Client: Which surface does the binder cover on this DUF3253 domain-containing protein from Burkholderiales?

The target sequence: MRADDRREIEAIATAILGHLQTYPLAADSAAGVAQWWLGPPHDGASLHQVEQALEVLVARGVLRRLRLSDGGILYSQVLPTQQ

The starting binder, a 94-residue minibinder: SEEEPRRRFLKAARILLSALRAALIERGEYDPDVGEIREDEDPEAVLEKLEKALRKLGAEEFADRVEEIRKIEDPEELLEELVEFVEDVLDALR

Folding the sequences together gives this model.
Amino acid sequence: MRADDRREIEAIATAILGHLQTYPLAADSAAGVAQWWLGPPHDGASLHQVEQALEVLVARGVLRRLRLSDGGILYSQVLPTQQ
Amino acid sequence: SEEEPRRRFLKAARILLSALRAALIERGEYDPDVGEIREDEDPEAVLEKLEKALRKLGAEEFADRVEEIRKIEDPEELLEELVEFVEDVLDALR
């Protein structure tokens, strides 16, 4: 991954965290995050970039994956009281 | 413009619906009828989804508040009431 790409993924991840500071219980698919959680300058982020940012946050233990019965995945914050 | 209040309403409603979905999943009671909100979806249909999710969670008083919110005709007042409602519901789910 190029350094410019990594910086963009980190910026998107930071924007996702900003949304979660306002709405700590928010959960959505990667497509929902891309469409509804991000404002300028990240409202044009590709689904792939958003997926990468979400997975970075999962790897950090900030988010977890919630698997739906139909195979879909929602991302949700790991709340401090759940540590 | 007239589209700005509607867009903000749909965004707020989706945030709340996503939080209700997460609560249902945490309880092992996920309900696919709590579906997604489309970008161009009619506000009435969005409010119906929110009400249904709240009743599934047993939050009957909150679900009744959705009915009162539906009566608000002024878009700015509607948005203000929805934001306050979202905060109240999220506090109750904590």
């Amino acid at each position: 991954m190029r350094a410019d790409d990594r910086r963009e993924i980190e910026a998107i991840a930071t924007a996702i965290l900003g949304h979660l500071q306002t709405y700590p219980l928010a959960a959505d698919s990667a497509a929902g995050v891309a469409q509804w959680w991000l404002g300028p300058p990240h409202d044009g982020a590709s689904l792939h970039q958003v997926e990468q940012a979400l997975e970075v946050l999962v790897a950090r233990g900030v988010l977890r994956r919630l698997r739906l019965s139909d195979g879909g995945i929602l991302y949700s914050q790991v709340l401090p009281t759940q540590q | 413009s007239e589209e700005e209040p509607r867009r903000r309403f749909l965004k707020a409603a989706r945030i709340l619906l996503s939080a209700l979905r997460a609560a249902l999943i945490e309880r092992g009671e996920y309900d696919p009828d709590v579906g997604e909100i489309r970008e161009d979806e009619d506000p009435e249909a969005v409010l119906e989804k929110l009400e249904k999710a709240l009743r599934k969670l047993g939050a009957e008083e909150f679900a009744d508040r959705v009915e009162e919110i539906r009566k608000i005709e002024d878009p700015e007042e509607l948005l203000e009431e929805l934001v306050e409602f979202v905060e109240d519901v999220l506090d109750a789910l904590r």

Consultant: The site takes in a loop running from the target's Tyr23 to Ser29, the helical stretch around Gln35 and Trp36, and strands bearing Arg64, Leu66, Leu68 and Leu74. All structures and binding changes here are computed, not measured in the lab. The starting design, our first running best, has no reliably predicted placement.

Client: Suppose someone swaps in Ile25→Met on the binder's first helix. Would that be an upgrade for binding?

Consultant: No, a predicted downgrade. Neither version docks convincingly, so contacts cannot explain it. Ile25 stays.

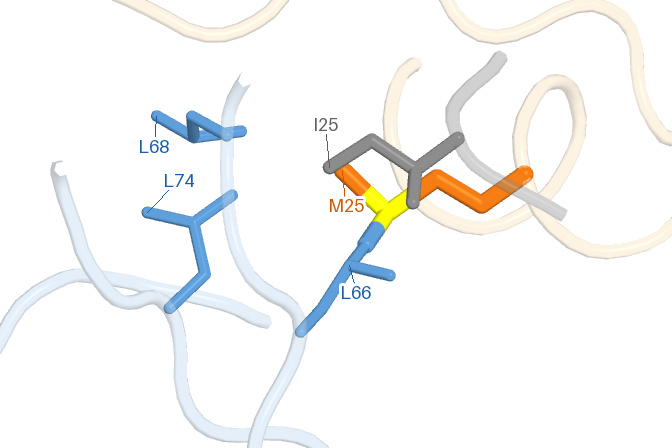
Binder Ile25→Met near the target's Leu66, Leu68 and Leu74, with the old side chain gray, the new one orange and target residues blue. Throughout, dashed lines are the polar contacts of just the one model drawn; the discussion ignores those that don't recur across predictions.

Client: Were that helix to carry Lys11→Ile and Arg21→Met, how would the binder fare?

Consultant: Likely worse than the running best. Two positive charges give way to hydrophobic groups, but the placement remains uncertain and neither substitution can be singled out. Both are dropped.

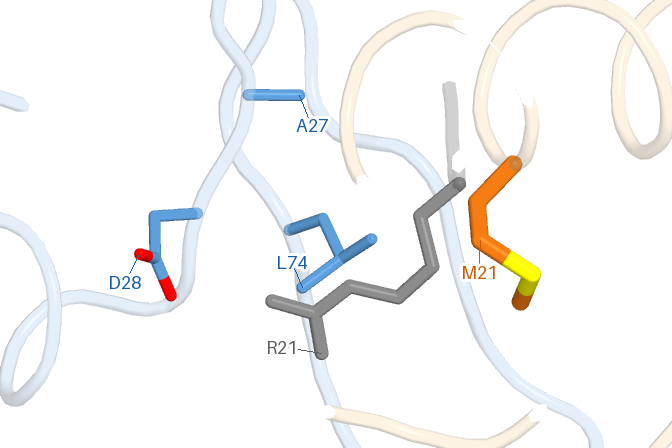
Binder Arg21→Met near the target's Ala27, Asp28 and Leu74.

Client: Is binding gained or reduced with Ile15→Met?

Consultant: Neither; it is predicted to be about unchanged. The flexible methionine does settle against the target's His19, Tyr23 and Trp37, where the isoleucine version has no dependable placement. That brings no clear advantage, so Ile15 stays.

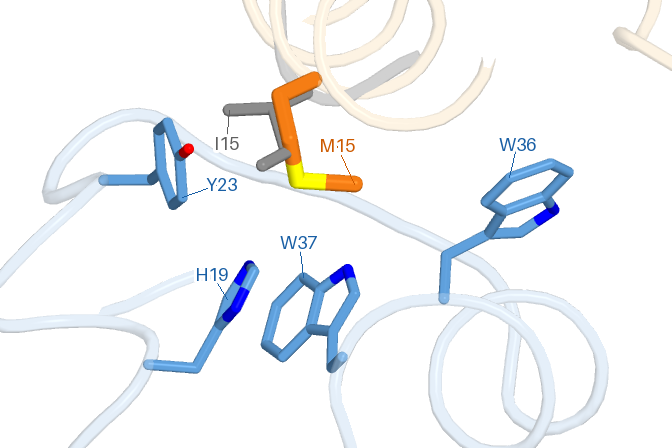
Binder Ile15→Met with the target's His19, Tyr23, Trp36 and Trp37.

Client: Where does the Ile37→Arg variant land relative to the running best?

Consultant: On par, by prediction. Adding a charge to this binder loop leaves the docking unresolved, and we keep the starting design.

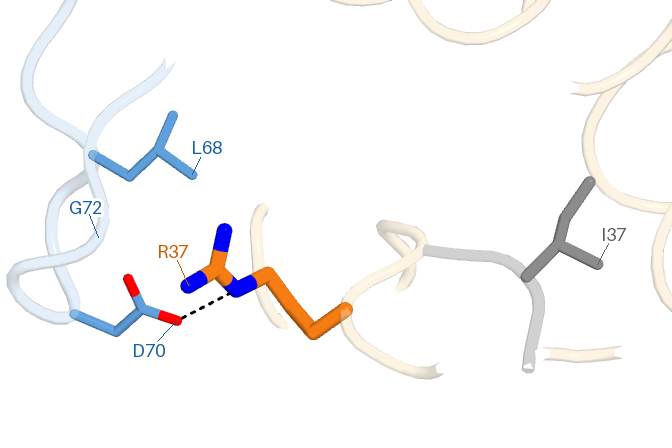
Binder Ile37→Arg near the target's Leu68, Asp70 and Gly72, with the old binder overlaid on the new pose.

Client: Suppose we put Ala19→Ser and Ala22→Gly into the first helix. Is that an upgrade?

Consultant: Yes, a large predicted upgrade, and this becomes the running best. The previously unsettled binder now has a defined position. Its Ser19 grazes the target's Tyr23, Leu25 and Ala26, while Gly22 brushes the target's Leu25 and Ala27. Such light contact suggests a close fit between helix and loop, though this trial cannot divide the credit.

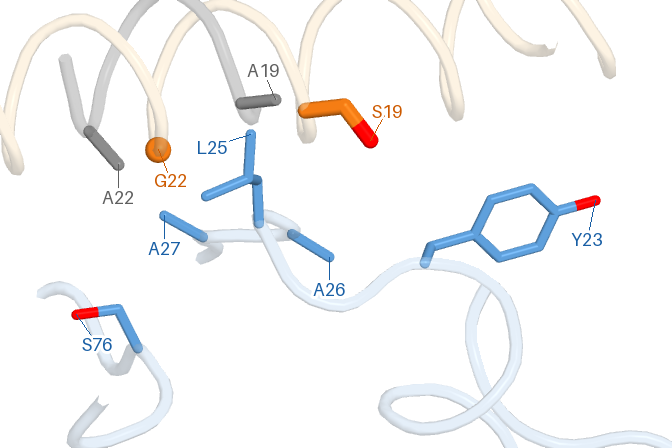
Binder Ala19→Ser and Ala22→Gly beside the target's Tyr23, Leu25, Ala26 and Ala27.

Client: Were the binder to carry Gly22→Ala, keeping Ser19, how would it fare?

Consultant: Likely far worse, so Gly22 stays. The alanine lightly contacts the target's Ala27 and Leu66, and the binder shifts. Its Ser18 loses hydrogen bonds to the target's Ala27 and Asp28, and its Arg21 loses one to that alanine's backbone. New contacts, from binder Lys11 to target Trp36 and binder Arg14 to target Asp28, do not compensate. I infer that even a methyl group keeps the helix from seating against the loop.

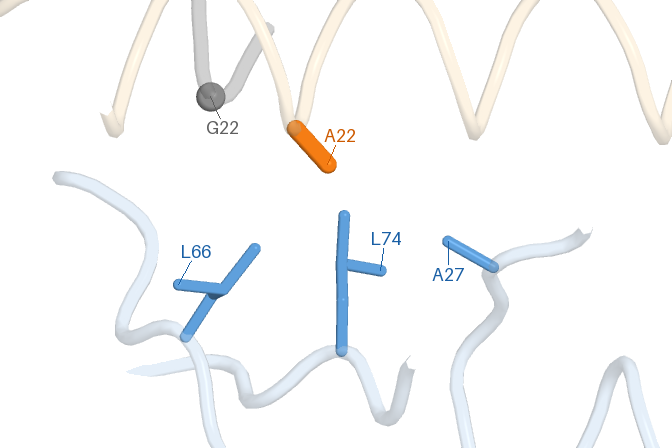
Binder Gly22→Ala near the target's Ala27, Leu66 and Leu74, with the old binder overlaid on the new pose.

Client: Is binding gained or reduced with Arg14→Met and Ser18→Tyr?

Consultant: Sharply reduced, in the prediction, and both are discarded. The binder's Arg14 rests on the target's Trp36, and its Ser18 hydrogen-bonds to the target's Asp28 and Ala27 backbone. The variant has no trustworthy placement. Tyrosine may be too big for that polar niche, but the methionine could contribute too.

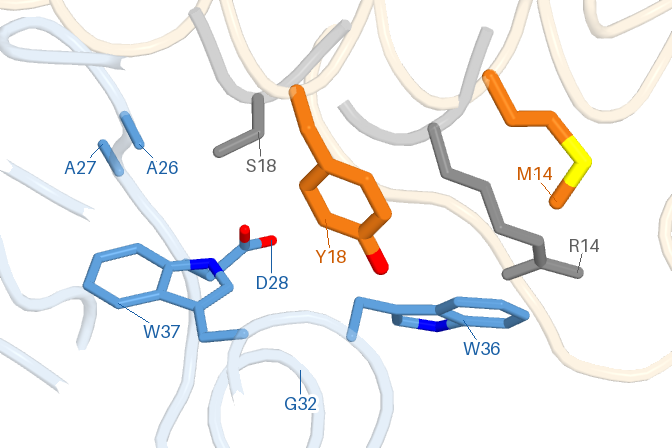
Binder Arg14→Met and Ser18→Tyr near the target's Ala27, Asp28 and Trp36, with the variant overlaid on the earlier pose.

Client: Where does Arg38→Lys land relative to the running best?

Consultant: Above it, by prediction, and it is carried forward. Neither side chain at this loop position makes lasting contact with the target. Elsewhere, the binder's Pro32 now meets the target's Asp70, so the benefit may come indirectly from how the loop sits.

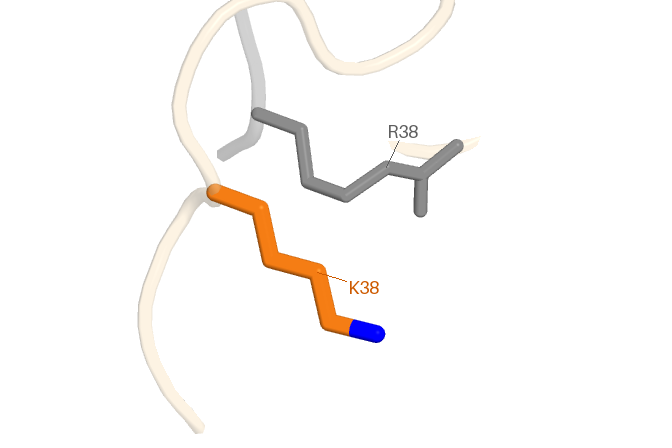
Binder Arg38→Lys, with no target residue close enough to be drawn.

Client: Suppose someone swaps in Ser19→Thr. Would that improve binding?

Consultant: No, it is a predicted downgrade, and Ser19 stays. Threonine presses on the target's Leu25, where serine only skims that residue, Tyr23 and Ala26. The binder's Pro32 also loses the target's Asp70. The extra methyl may be unwelcome so near the target loop.

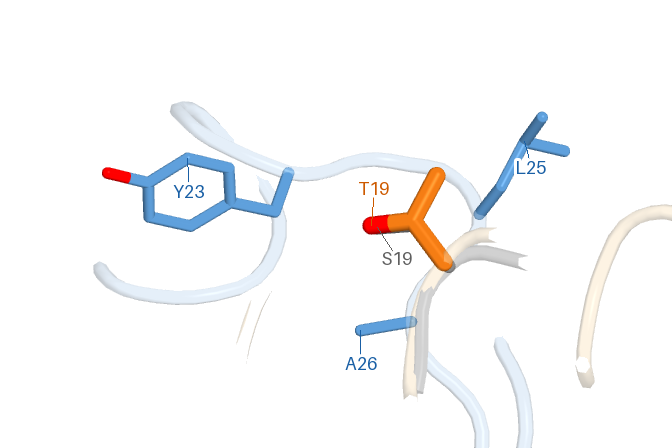
Binder Ser19→Thr with the target's Tyr23, Leu25 and Ala26.

Client: With Ser18→Arg alone, how would the binder fare?

Consultant: Likely far worse, so we keep serine. It nestles against the target's Ala26 and hydrogen-bonds to Ala27 and Asp28, including a link between the two backbones. Arginine could in principle pair with the aspartate, yet no reliable docking survives. As with tyrosine, the probable problem is bulk where the chains must meet closely.

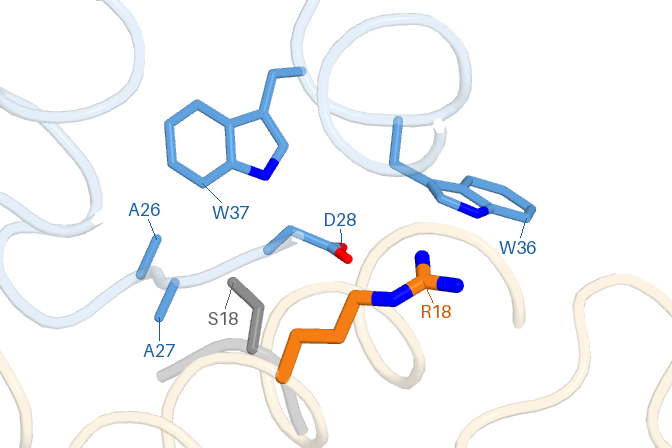
Binder Ser18→Arg near the target's Ala26, Ala27 and Asp28.

Client: Is binding gained or reduced with Ala23→Asn?

Consultant: Greatly reduced, as modelled, and Ala23 stays. The binder's alanine just reaches the target's Leu25, while asparagine lies against it, and the binder's Tyr30 comes off the target's Leu74. A larger, polar amide is probably a poor neighbor for a leucine that offers it no side-chain hydrogen bond.

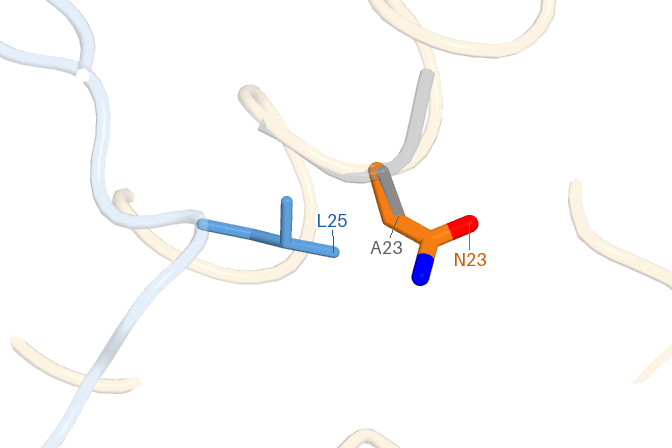
Binder Ala23→Asn beside the target's Leu25.

Client: Where does a variant with Arg14→His and Gly22→Ala land?

Consultant: Far below the running best in the prediction, so neither is kept. Histidine retains arginine's packing on the target's Trp36 and adds hydrogen bonds to it and to Asp28. The binder's Leu10 and Lys11 also reach that tryptophan, and its Ile15 meets the target's His19. But with Ala22 grazing the target's Ala27 and Leu66, the pose moves, and binder Ser18 loses its backbone link to Ala27 and its contacts with Ala26 and Asp28. This resembles Gly22→Ala alone, so histidine may not be at fault.

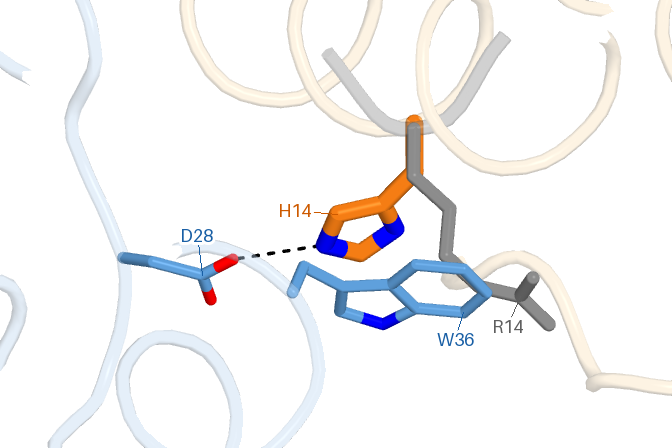
Binder Arg14→His with the target's Asp28 and Trp36.

Client: Suppose we make only Arg14→Asn. Would that be an upgrade?

Consultant: Yes, a large predicted upgrade, and the new running best. Asparagine still lies against the target's Trp36 and adds a hydrogen bond to its Asp28. The binder's Leu10 and Lys11 now pack on that tryptophan, and the backbone of binder Ile37 hydrogen-bonds to it. The shorter side chain plausibly lets its neighbors close around the ring while its amide reaches the aspartate.

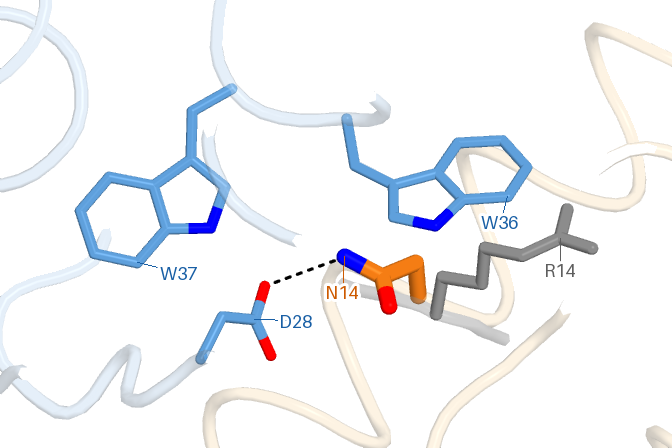
Binder Arg14→Asn with the target's Asp28, Trp36 and Trp37.

Client: Were the binder to carry Arg6→Lys and Ile25→Leu, how would it fare?

Consultant: Likely on par, so the running best stands. Neither residue at binder position 6 engages the target steadily, and leucine covers the target's Leu66 as isoleucine does. Either branched hydrophobic side chain seems to suit that spot.

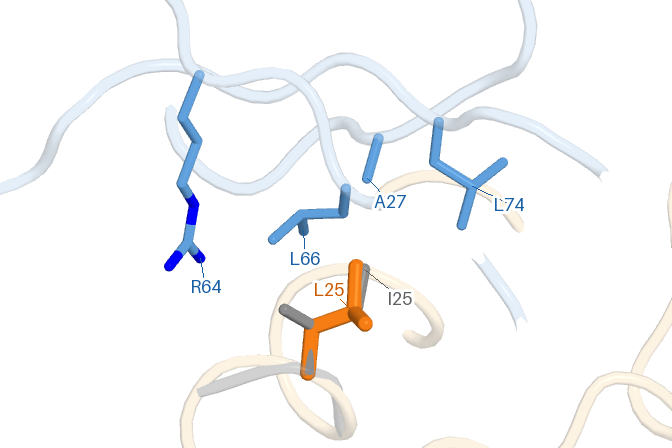
Binder Ile25→Leu near the target's Ala27, Arg64, Leu66 and Leu74.

Client: Is binding gained or reduced with Glu36→Asp and Glu39→Gln in the binder's loop?

Consultant: Neither; the prediction is about level, and both glutamates stay. Glu36 hydrogen-bonds to the target's Ser29 but sits near the like charge of its Asp28. The shorter aspartate gives up both, perhaps trading a benefit for a penalty. Gln39 rests on the target's Gln35 as glutamate does. Binder Ser18 also loses its side-chain hydrogen bonds to the target's Ala27 and Asp28, with no evident net cost.

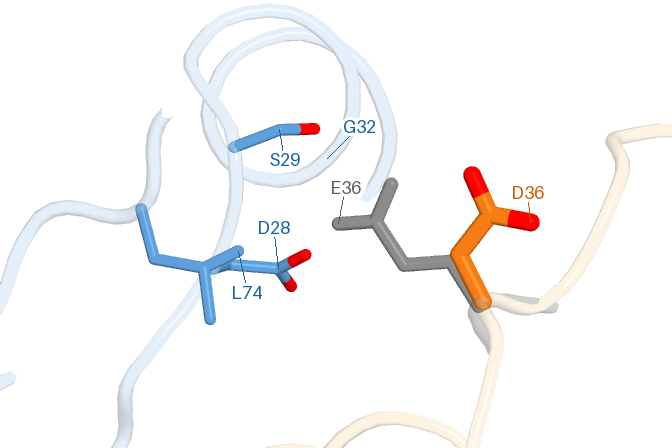
Binder Glu36→Asp near the target's Asp28, Ser29 and Gly32.

Client: Where does Ser19→Gln land relative to the running best?

Consultant: Below it, by prediction, and serine stays. Glutamine turns serine's light touches into packing on the target's Tyr23 and Leu25, and hydrogen-bonds to that leucine's backbone. Yet, like threonine, it makes firmer contact and fares worse, which suggests that this position wants a small residue.

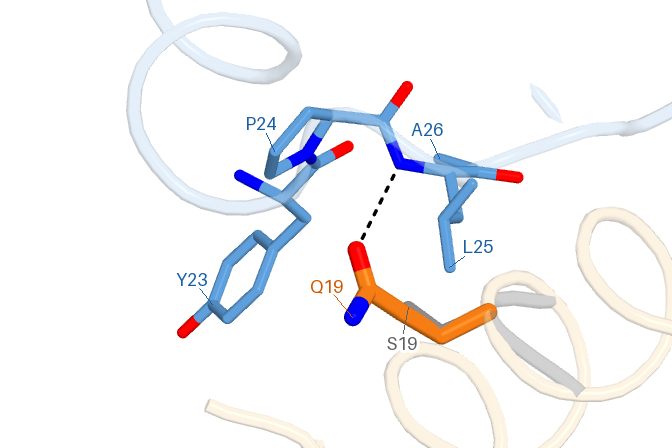
Binder Ser19→Gln with the target's Tyr23, Pro24, Leu25 and Ala26.

Client: Suppose someone swaps in Ala92→Ile on the fourth helix. Is that an upgrade?

Consultant: No, a large predicted downgrade, so Ala92 stays. Neither residue holds a contact with the target, but the binder's neighboring Leu93 leaves the target's Leu25. Binder Asn14 trades its hydrogen bond with the target's Asp28 for one with Trp36, and binder Ile37 loses its backbone bond to that tryptophan. The added bulk may disturb how the binder's helices pack.

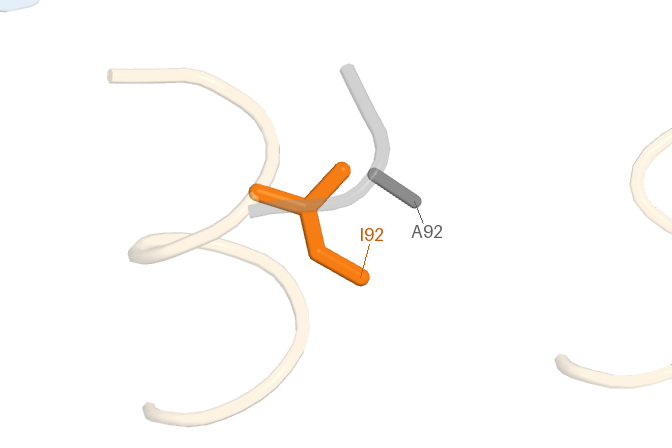
Binder Ala92→Ile, with the old binder overlaid on the new pose and no target residue close enough to be drawn.

Client: Were the binder to carry Leu10→Met and Ser18→Tyr, how would it fare?

Consultant: Likely far worse, and both are dropped. The running best has Leu10 on the target's Trp36 and Ser18 tied to its Ala26–Asp28 stretch, whereas the variant finds no credible position. Tyrosine is the likelier cause, since every variant with a bulky residue 18 behaves this way, but the methionine is not tested alone.

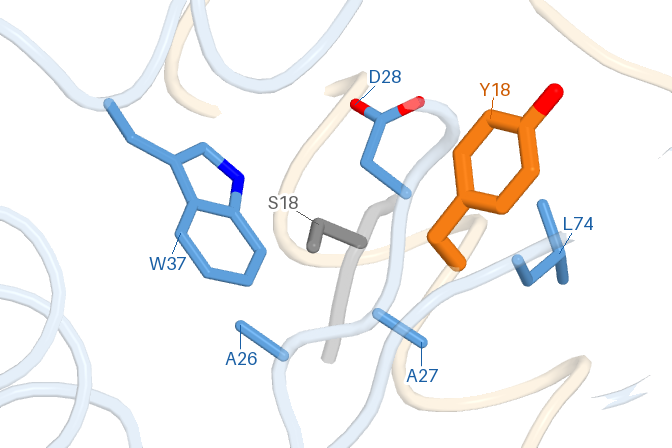
Binder Ser18→Tyr near the target's Ala26, Ala27 and Asp28.

Client: Is binding gained or reduced with Glu39→Pro?

Consultant: Neither, as predicted, so Glu39 stays. Proline leans on the target's Gln35 just as glutamate and glutamine do, suggesting that this loop contact needs no charge.

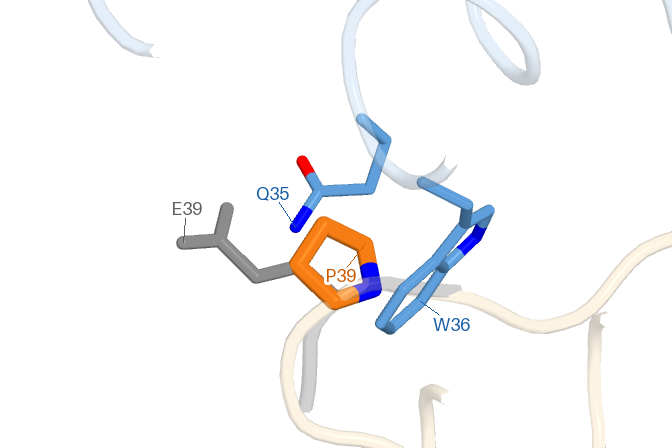
Binder Glu39→Pro with the target's Gln35 and Trp36.

Client: Which design is best overall?

Consultant: The one carrying Arg14→Asn, Ala19→Ser, Ala22→Gly and Arg38→Lys. It is predicted to bind far better than the start, with a confidently modelled interface.

Its sequence: SEEEPRRRFLKAANILLSSLRGALIERGEYDPDVGEIKEDEDPEAVLEKLEKALRKLGAEEFADRVEEIRKIEDPEELLEELVEFVEDVLDALR

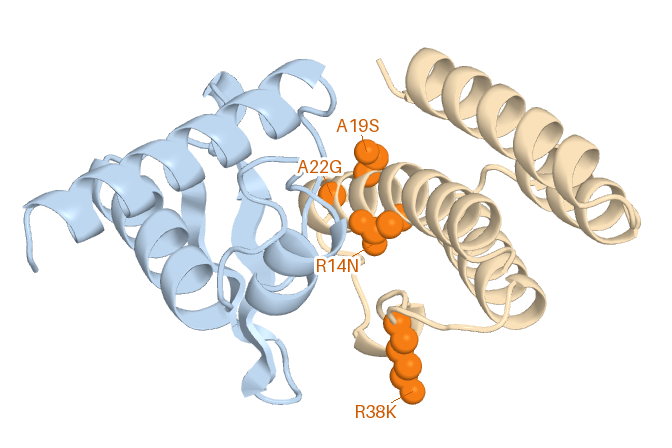
The final complex, with the target pale blue, the binder pale orange and the side chains that differ from the start as orange spheres.

Client: What does this target want from a binder?

Consultant: The predictions favor a helix lying close against the target's Tyr23–Asp28 loop. On the binder, that means glycine at 22, a small hydrogen-bonding serine at 18, and small residues at 19 and 23. Arg21 adds a salt bridge to the target's Asp28 and a hydrogen bond to its Ala27 backbone. At binder position 14 they favor a compact amide that reaches the same aspartate, with Arg7, Leu10, Lys11 and Ile37 gathered around the target's Trp36.

Hydrophobic side chains complete the modelled interface, though most are not tested individually. The binder's Ile15 and Leu90 meet the target's Tyr23, and its Leu93 meets the target's Leu25. On the target's strands, binder Ile25 covers Leu66, Tyr30 covers Leu68 and Leu74, and Glu26 forms a salt bridge with Arg64.

Away from the contact surface, the predictions prefer lysine to arginine at binder position 38, while position 39 looks tolerant. They argue against added bulk at 18, 19, 22, 23 and 92, even where a larger side chain makes more contact.